Design review of a minibinder against precorrin-2 dehydrogenase

This site on precorrin-2 dehydrogenase from Deinococcaceae asks a binder to solve two chemical problems at once. An exposed strand offers backbone hydrogen bonds and a few nonpolar side chains, while the neighboring loops and helix carry charges of both signs, which are costly to take out of water without a partner. Every outcome here is a prediction drawn from modeled target–binder complexes, with neither structure nor binding measured.

Target sequence: MTLYPVFFDLRGQRAVVVGAGEVALRKTRGLLAADALVTVIAPEVHRDFESLDVNILARGYQQGDLQGARLIFACTSQPDVNDEVAAHARALGVFCNHASSPERGDLRLGAVLIQGPLQVAVNSGAELPHLAQALRDKLSHCLPTDLPIPAWSARREAALTLPEPQRALVLSTLKAEIRKAVGL

Starting binder, 69 residues: MTREEQRAVVHRLAARMAAEDGLSYDPAEIEERGNVFIAYLWRAGEPEPDRLIFNWSPDGDYFKLRLER

Predicted starting complex, target first:
């Protein structure tokens, strides 16, 4: 199968996590790192949520709980509940990650590598999370660790204020420098 | 969610968290200040409890949870 790879800008966007166990906790931490507004829905809540800036609905999932969400995560230990959440999300036209049966949802998370501002997400294309994780780990050993990303970004921003042909020359020089730094 | 339902949630979660940590918890000590509920989790031999704080939304449907040690 072929997925369309994207990075979501979730700053200030509502995300709903149904479930509050270990899986939900990991998903919630990732959403908070992206500055999403997270609501967690579960009758029982993992204690580590006490340290997280989330809204908690301490009850079972109900139809209507998904209103206004930009992303939905079905992460309960009950497959029937997860299926119901995914079905309701589809009816609302909102992407849903189904933690126990990915094919029943329409959102996949990749194996993620983060080095400062750099993010890489790997998906195997074949429901092989161990392959995606192994490739992510392999990439972490192959990528440079000291790229001057903020300095490159600042140079690009400054160059965009220049008139042609100076803008094109500075940008092409920066492109060449970047390619050399990553071993191309 | 009614006030009584909010108290039941606070009691259920506070009792479970106290039991998990071997702490003492008394539902009669729950303090209510507007939308804020405070459960006190007592550690043997210490003069001050941990405070488990439930900050409820104005409509009473959800809360933010915080533990102060």
């Amino acid at each position: 199968m072929t997925l369309y790879p994207v990075f979501f800008d979730l700053r200030g966007q509502r995300a709903v996590v149904v479930g509050a166990g270990e899986v939900a906790l990991r998903k919630t931490r990732g959403l908070l790192a992206a500055d999403a507004l997270v609501t967690v829905i579960a009758p029982e809540v993992h204690r580590d949520f006490e340290s997280l800036d989330v809204n908690i609905l301490a009850r079972g999932y109900q139809q209507g709980d998904l209103q206004g969400a930009r992303l939905i995560f079905a992460c309960t230990s009950q497959p029937d509940v997860n299926d119901e959440v995914a079905a309701h999300a589809r009816a609302l036209g909102v992407f849903c990650n189904h933690a126990s049966s990915p094919e029943r949802g329409d959102l996949r998370l990749g194996a993620v590598l983060i080095q400062g501002p750099l993010q890489v997400a790997v998906n195997s294309g074949a429901e092989l999370p161990h392959l995606a994780q192994a490739l992510r780990d392999k990439l972490s050993h192959c990528l440079p660790t000291d790229l001057p990303i903020p300095a490159w970004s600042a140079r690009r921003e400054a160059a965009l204020t220049l008139p042609e042909p100076q803008r094109a020359l500075v940008l092409s020089t920066l492109k060449a420098e970047i390619r050399k730094a990553v071993g191309l | 969610m009614t006030r009584e339902e909010q108290r039941a949630v606070v009691h259920r979660l506070a009792a479970r968290m106290a039991a998990e940590d071997g702490l003492s918890y008394d539902p009669a000590e729950i303090e209510e200040r507007g939308n804020v509920f405070i459960a006190y989790l007592w550690r043997a031999g210490e003069p001050e409890p941990d405070r488990l704080i439930f900050n409820w939304s104005p409509d009473g449907d959800y809360f933010k949870l915080r533990l102060e040690r």

The binder meets the target mainly through its first helix and fourth strand. On the helix, R12 and R16 form salt bridges with target E44, and D21 pairs with target R47. On the strand, F63 makes a backbone hydrogen bond with target I56, while the side chains around it contact target E50, D53 and N55 through A58. Each variant adds one mutation to the best design so far and is compared with that design. Mutations are always in the binder.

Y62→W changes a loop tyrosine, just before the fourth strand, that lies against target N55 and L57. The variant ranks higher than the starting design, and W62 is carried forward. Tryptophan touches the same residues, so the gain probably comes from its larger ring covering the leucine and the neighboring amide more fully.

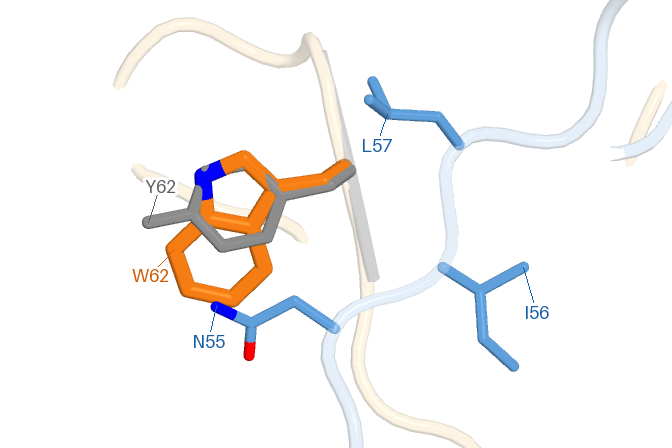
Y62→W beside target N55, I56 and L57, with the old side chain in gray, the new one in orange and target residues in blue. In every panel, a dashed line is a polar contact in that particular model; the text counts only contacts that most of the models share.

L13→N replaces a leucine on the first helix that only grazes target P43, E44 and A58. The mutation is predicted to be harmful, and leucine stays. Asparagine hydrogen-bonds to the backbone of target V45, while binder D50 gains a salt bridge with target R47 and the backbone of binder L67 bonds to target E50. These added contacts do not explain the decline, though removing water from a polar amide may cost more than they return.

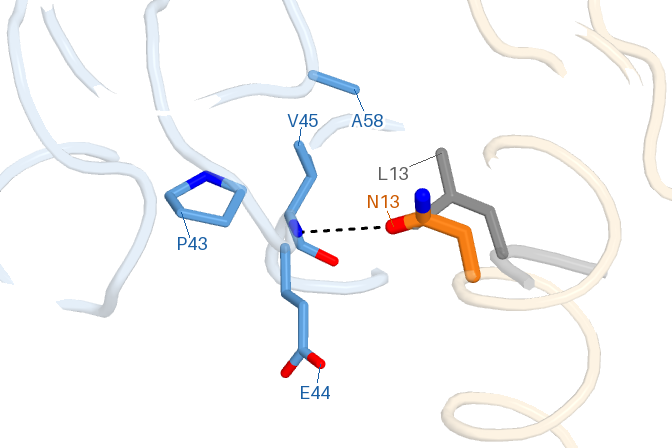
L13→N with target P43, E44, V45 and A58.

On the fourth strand, L67→F alters a leucine resting against target E50. The variant ranks about level with the best design so far and is not adopted. The ring reaches target R47 as well as E50, but extra contact from this position apparently adds little.

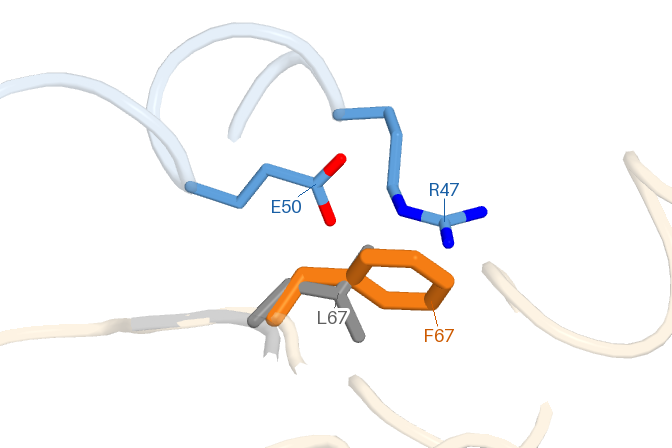
L67→F near target R47 and E50.

W62→E puts an acid in place of the tryptophan covering target N55 and L57. It underperforms in silico by a wide margin. Glutamate still touches both residues, but binder K64 loses its hydrogen bond to target N55. A carboxylate is probably a poor cover for a leucine, and the effect seems to spread to the nearby lysine.

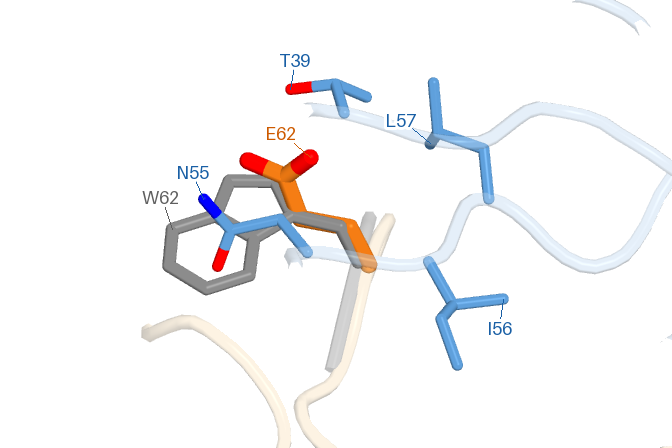
W62→E with target T39, N55, I56 and L57.

R12→N shortens a helix arginine that pairs with target E44 and hydrogen-bonds to the backbone of target P43 and A58. By the model, this variant is less likely to bind. Asparagine finds no lasting contact, and a new salt bridge between binder E20 and target R47 does not make up the difference. The position appears to need arginine's reach and charge.

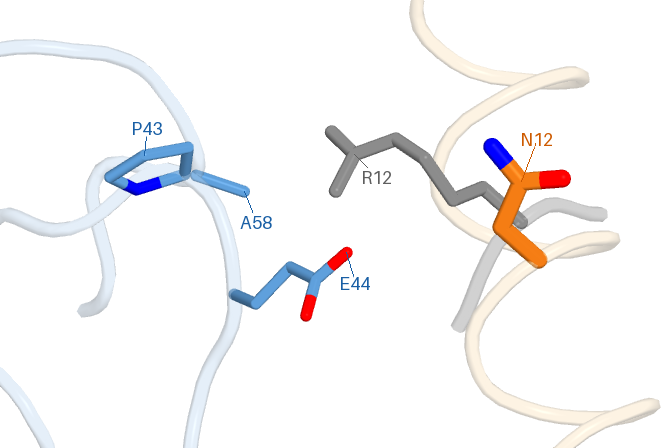
R12→N alongside target P43, E44 and A58.

F63→W enlarges the strand residue whose backbone bonds to target I56 and whose ring sits on target I56 and A58. The variant ranks far lower. The model cannot place it reliably on the target, so there are no new contacts to interpret. One possibility is that the wider indole does not fit while the two backbones remain paired.

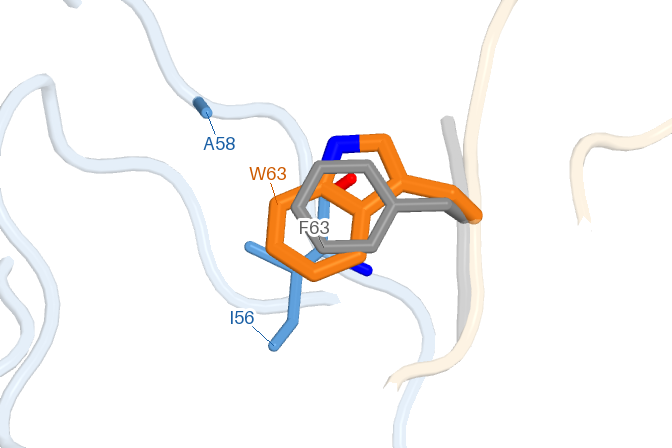
F63→W with target I56 and A58.

K64→T exchanges a strand lysine that forms a salt bridge with target D53 and a hydrogen bond with target N55. The change is predicted to be very harmful, and no dependable binding arrangement emerges. Threonine generally suits strands, but it is short and neutral, so it probably cannot replace the lysine's polar contacts.

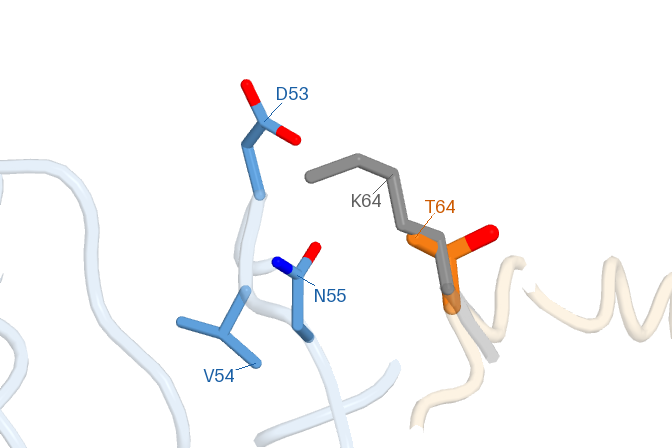
K64→T, with the variant superimposed on the earlier design's pose, near target D53, V54 and N55.

R12→A trims to a methyl group the arginine that engages target E44 and the backbone of target P43 and A58. This variant underperforms in silico. Alanine has no consistent contact with the target, although binder M17 now settles against target E50. That a polar and a nonpolar replacement both fall short suggests the cost lies in losing arginine's own interactions.

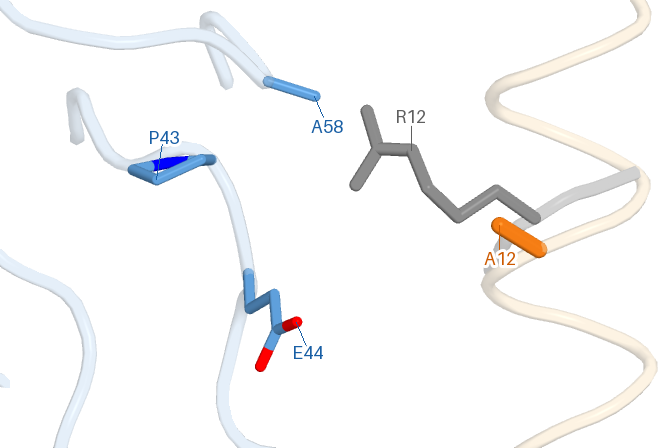
R12→A with target P43, E44 and A58.

L13→F introduces an aromatic ring where leucine makes only glancing contact with target P43, E44 and A58. It outperforms the best design so far in silico, and F13 is kept along with W62. The ring lies against target V45 and A58. It likely fills space that leucine leaves open, without the cost of burying a polar group such as asparagine's.

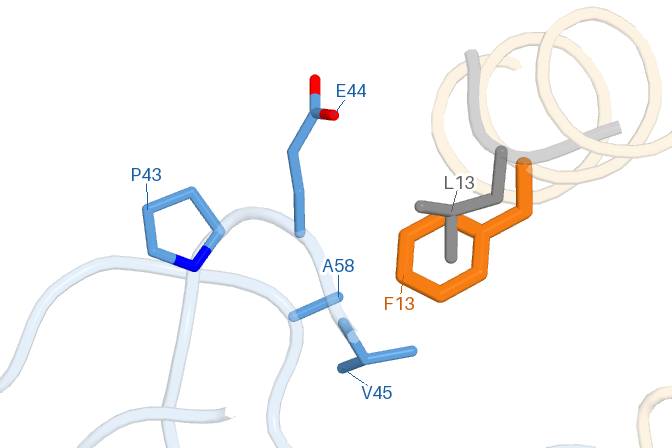
L13→F among target P43, E44, V45 and A58.

L65→K places a positive charge at a strand leucine that contacts target E50 and I56. The model makes this variant much less likely to bind. Lysine keeps the contact with I56 but loses the one with E50, forming no salt bridge despite the opposite charge, while binder K64 gains contact with target N55. An unpaired charge beside a nonpolar patch is a plausible cause.

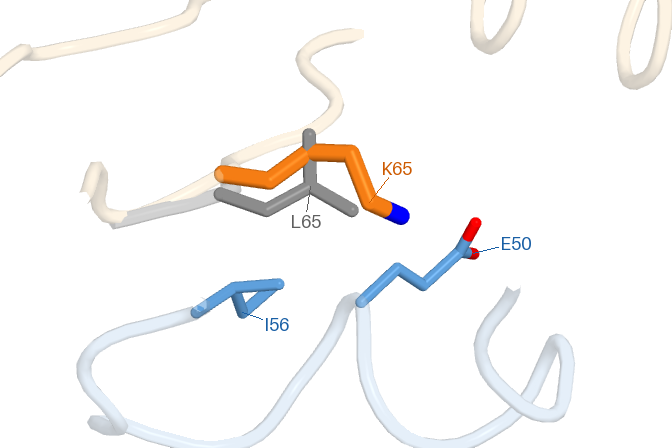
L65→K beside target E50 and I56.

W62→N substitutes a small amide for the indole lying over target N55 and L57. The result ranks far below the best design so far. Asparagine touches only L57, and the hydrogen bond from binder K64 to target N55 disappears. Since this side chain is neutral, charge alone is unlikely to explain the glutamate result, and lost nonpolar surface fits both.

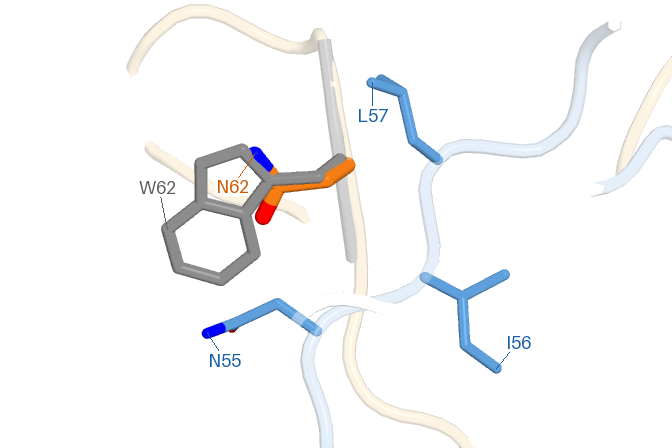
W62→N with target N55, I56 and L57.

W62→H sets a smaller aromatic ring where tryptophan meets target N55 and L57. It is predicted to be strongly harmful. Histidine contacts both residues, yet binder K64 again gives up its hydrogen bond to target N55. Aromatic character seems insufficient when the ring is small and polar.

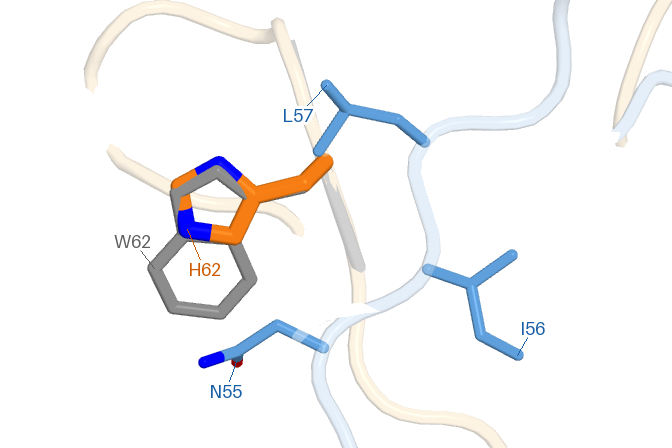
W62→H near target N55, I56 and L57.

F63→Y adds a hydroxyl to the ring that rests on target I56 and A58. The mutation is predicted to be harmless but no improvement, so phenylalanine remains. Tyrosine preserves those contacts and the backbone hydrogen bond. Around it, binder F13 trades target A58 for R47, binder R12 loses its bond to target P43, and binder L65 leaves target I56. The interface appears able to adjust to a hydroxyl more easily than to tryptophan's second ring.

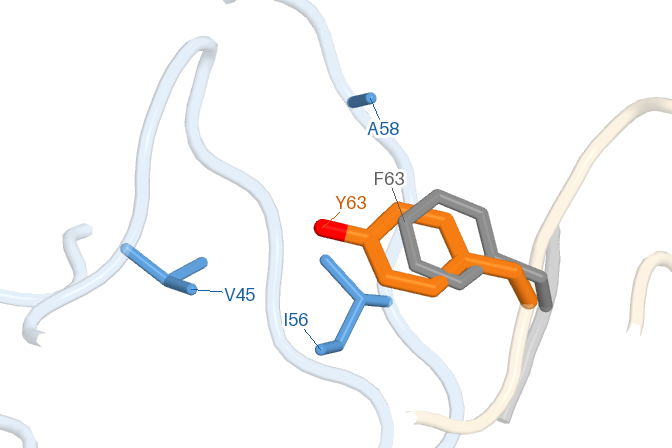
F63→Y with target V45, I56 and A58.

L65→A cuts back the leucine spanning target E50 and I56. In silico, the variant underperforms badly. Alanine touches E50 but no longer reaches I56. Binder L67 also loses contact with target E50, while binder K64 gains some with target N55. Taken with the lysine result, this suggests that position 65 needs both bulk and nonpolar character.

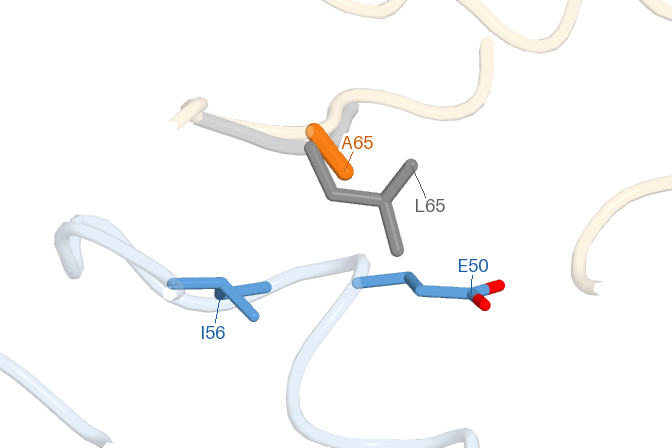
L65→A next to target E50 and I56.

W62→L swaps the tryptophan on target N55 and L57 for a branched aliphatic side chain. The variant ranks lower, so tryptophan stays. Leucine touches the same residues, and binder K64 now leans on target N55 without hydrogen-bonding to it. The decline is milder than with glutamate, asparagine or histidine, which suggests that nonpolar character supplies part of tryptophan's benefit and its broad face supplies more.

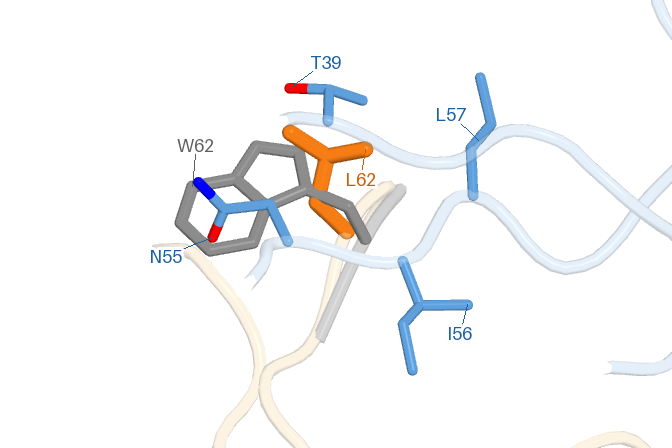
W62→L with target T39, N55, I56 and L57.

M17→F changes a methionine on the first helix that just brushes target E50. By the model, the variant is more likely to bind, and F17 joins F13 and W62. The ring lies against target R47 and E50, and binder E20 also comes to rest against R47. A rigid, flat side chain probably covers the aliphatic parts of these charged residues better than flexible methionine does.

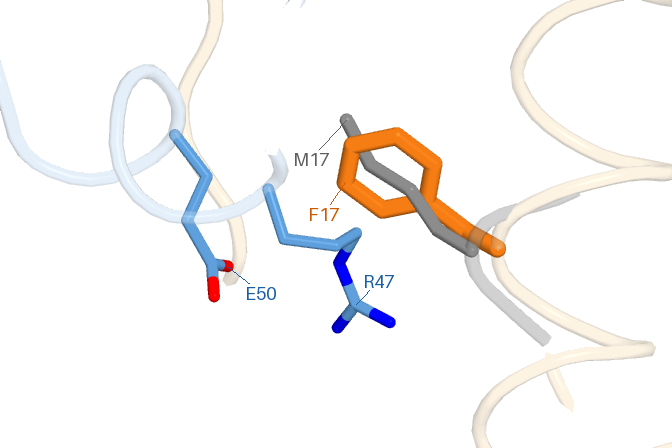
M17→F beside target R47 and E50.

R16→E reverses the charge of a helix arginine that pairs with target E44 and hydrogen-bonds to the backbone of target V45. The variant ranks much lower, and arginine is retained. Glutamate makes neither interaction and sits close to the like charge of E44, while a salt bridge between binder E20 and target R47 is lost. Repulsion and missing bonds probably both contribute, though this variant cannot separate them.

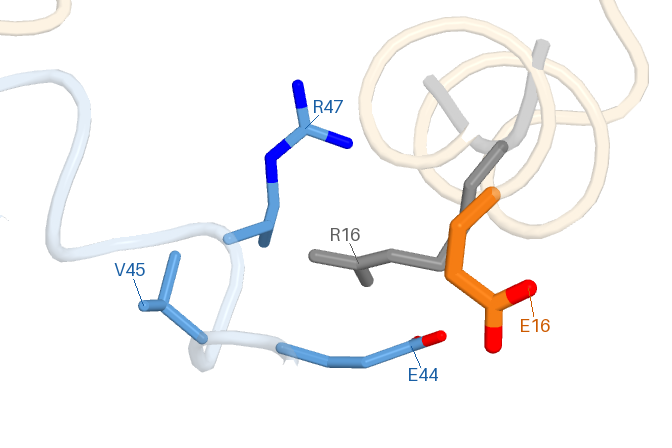
R16→E with target E44, V45 and R47.

The best design overall carries L13→F/M17→F/Y62→W. It ranks far higher than the starting design, and its interface is predicted with confidence.

Final sequence: MTREEQRAVVHRFAARFAAEDGLSYDPAEIEERGNVFIAYLWRAGEPEPDRLIFNWSPDGDWFKLRLER

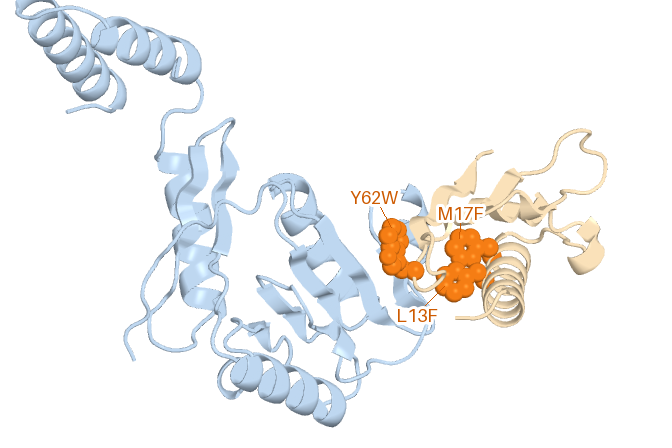
The whole final complex, with the target in pale blue, the binder in pale orange and the side chains changed by L13→F/M17→F/Y62→W as orange spheres.

The predictions favor a binder that pairs its backbone with target I56 and covers the surrounding surface with sizable nonpolar side chains. Binder position 62 does best with tryptophan over target N55 and L57, position 63 accepts phenylalanine or tyrosine, and position 65 favors leucine against target E50 and I56. On the binder helix, phenylalanine is preferred at 13, facing target V45 and A58, and at 17, facing target R47 and E50. Position 67 takes leucine or phenylalanine about equally well.

They also favor long, positive side chains opposite target E44 and D53, namely binder R12 and R16 for the former and K64 for the latter, each of which adds hydrogen bonding to its salt bridge. Binder E20 and D21 pair with target R47 in the final model, while binder R69 sits near that same positive charge, but no variant tests these positions. The changes the predictions disfavor are shortening R12 or K64, placing an acid at 16, putting a polar amide at 13, using a smaller or more polar residue at 62, widening 63 to tryptophan, and making 65 tiny or charged.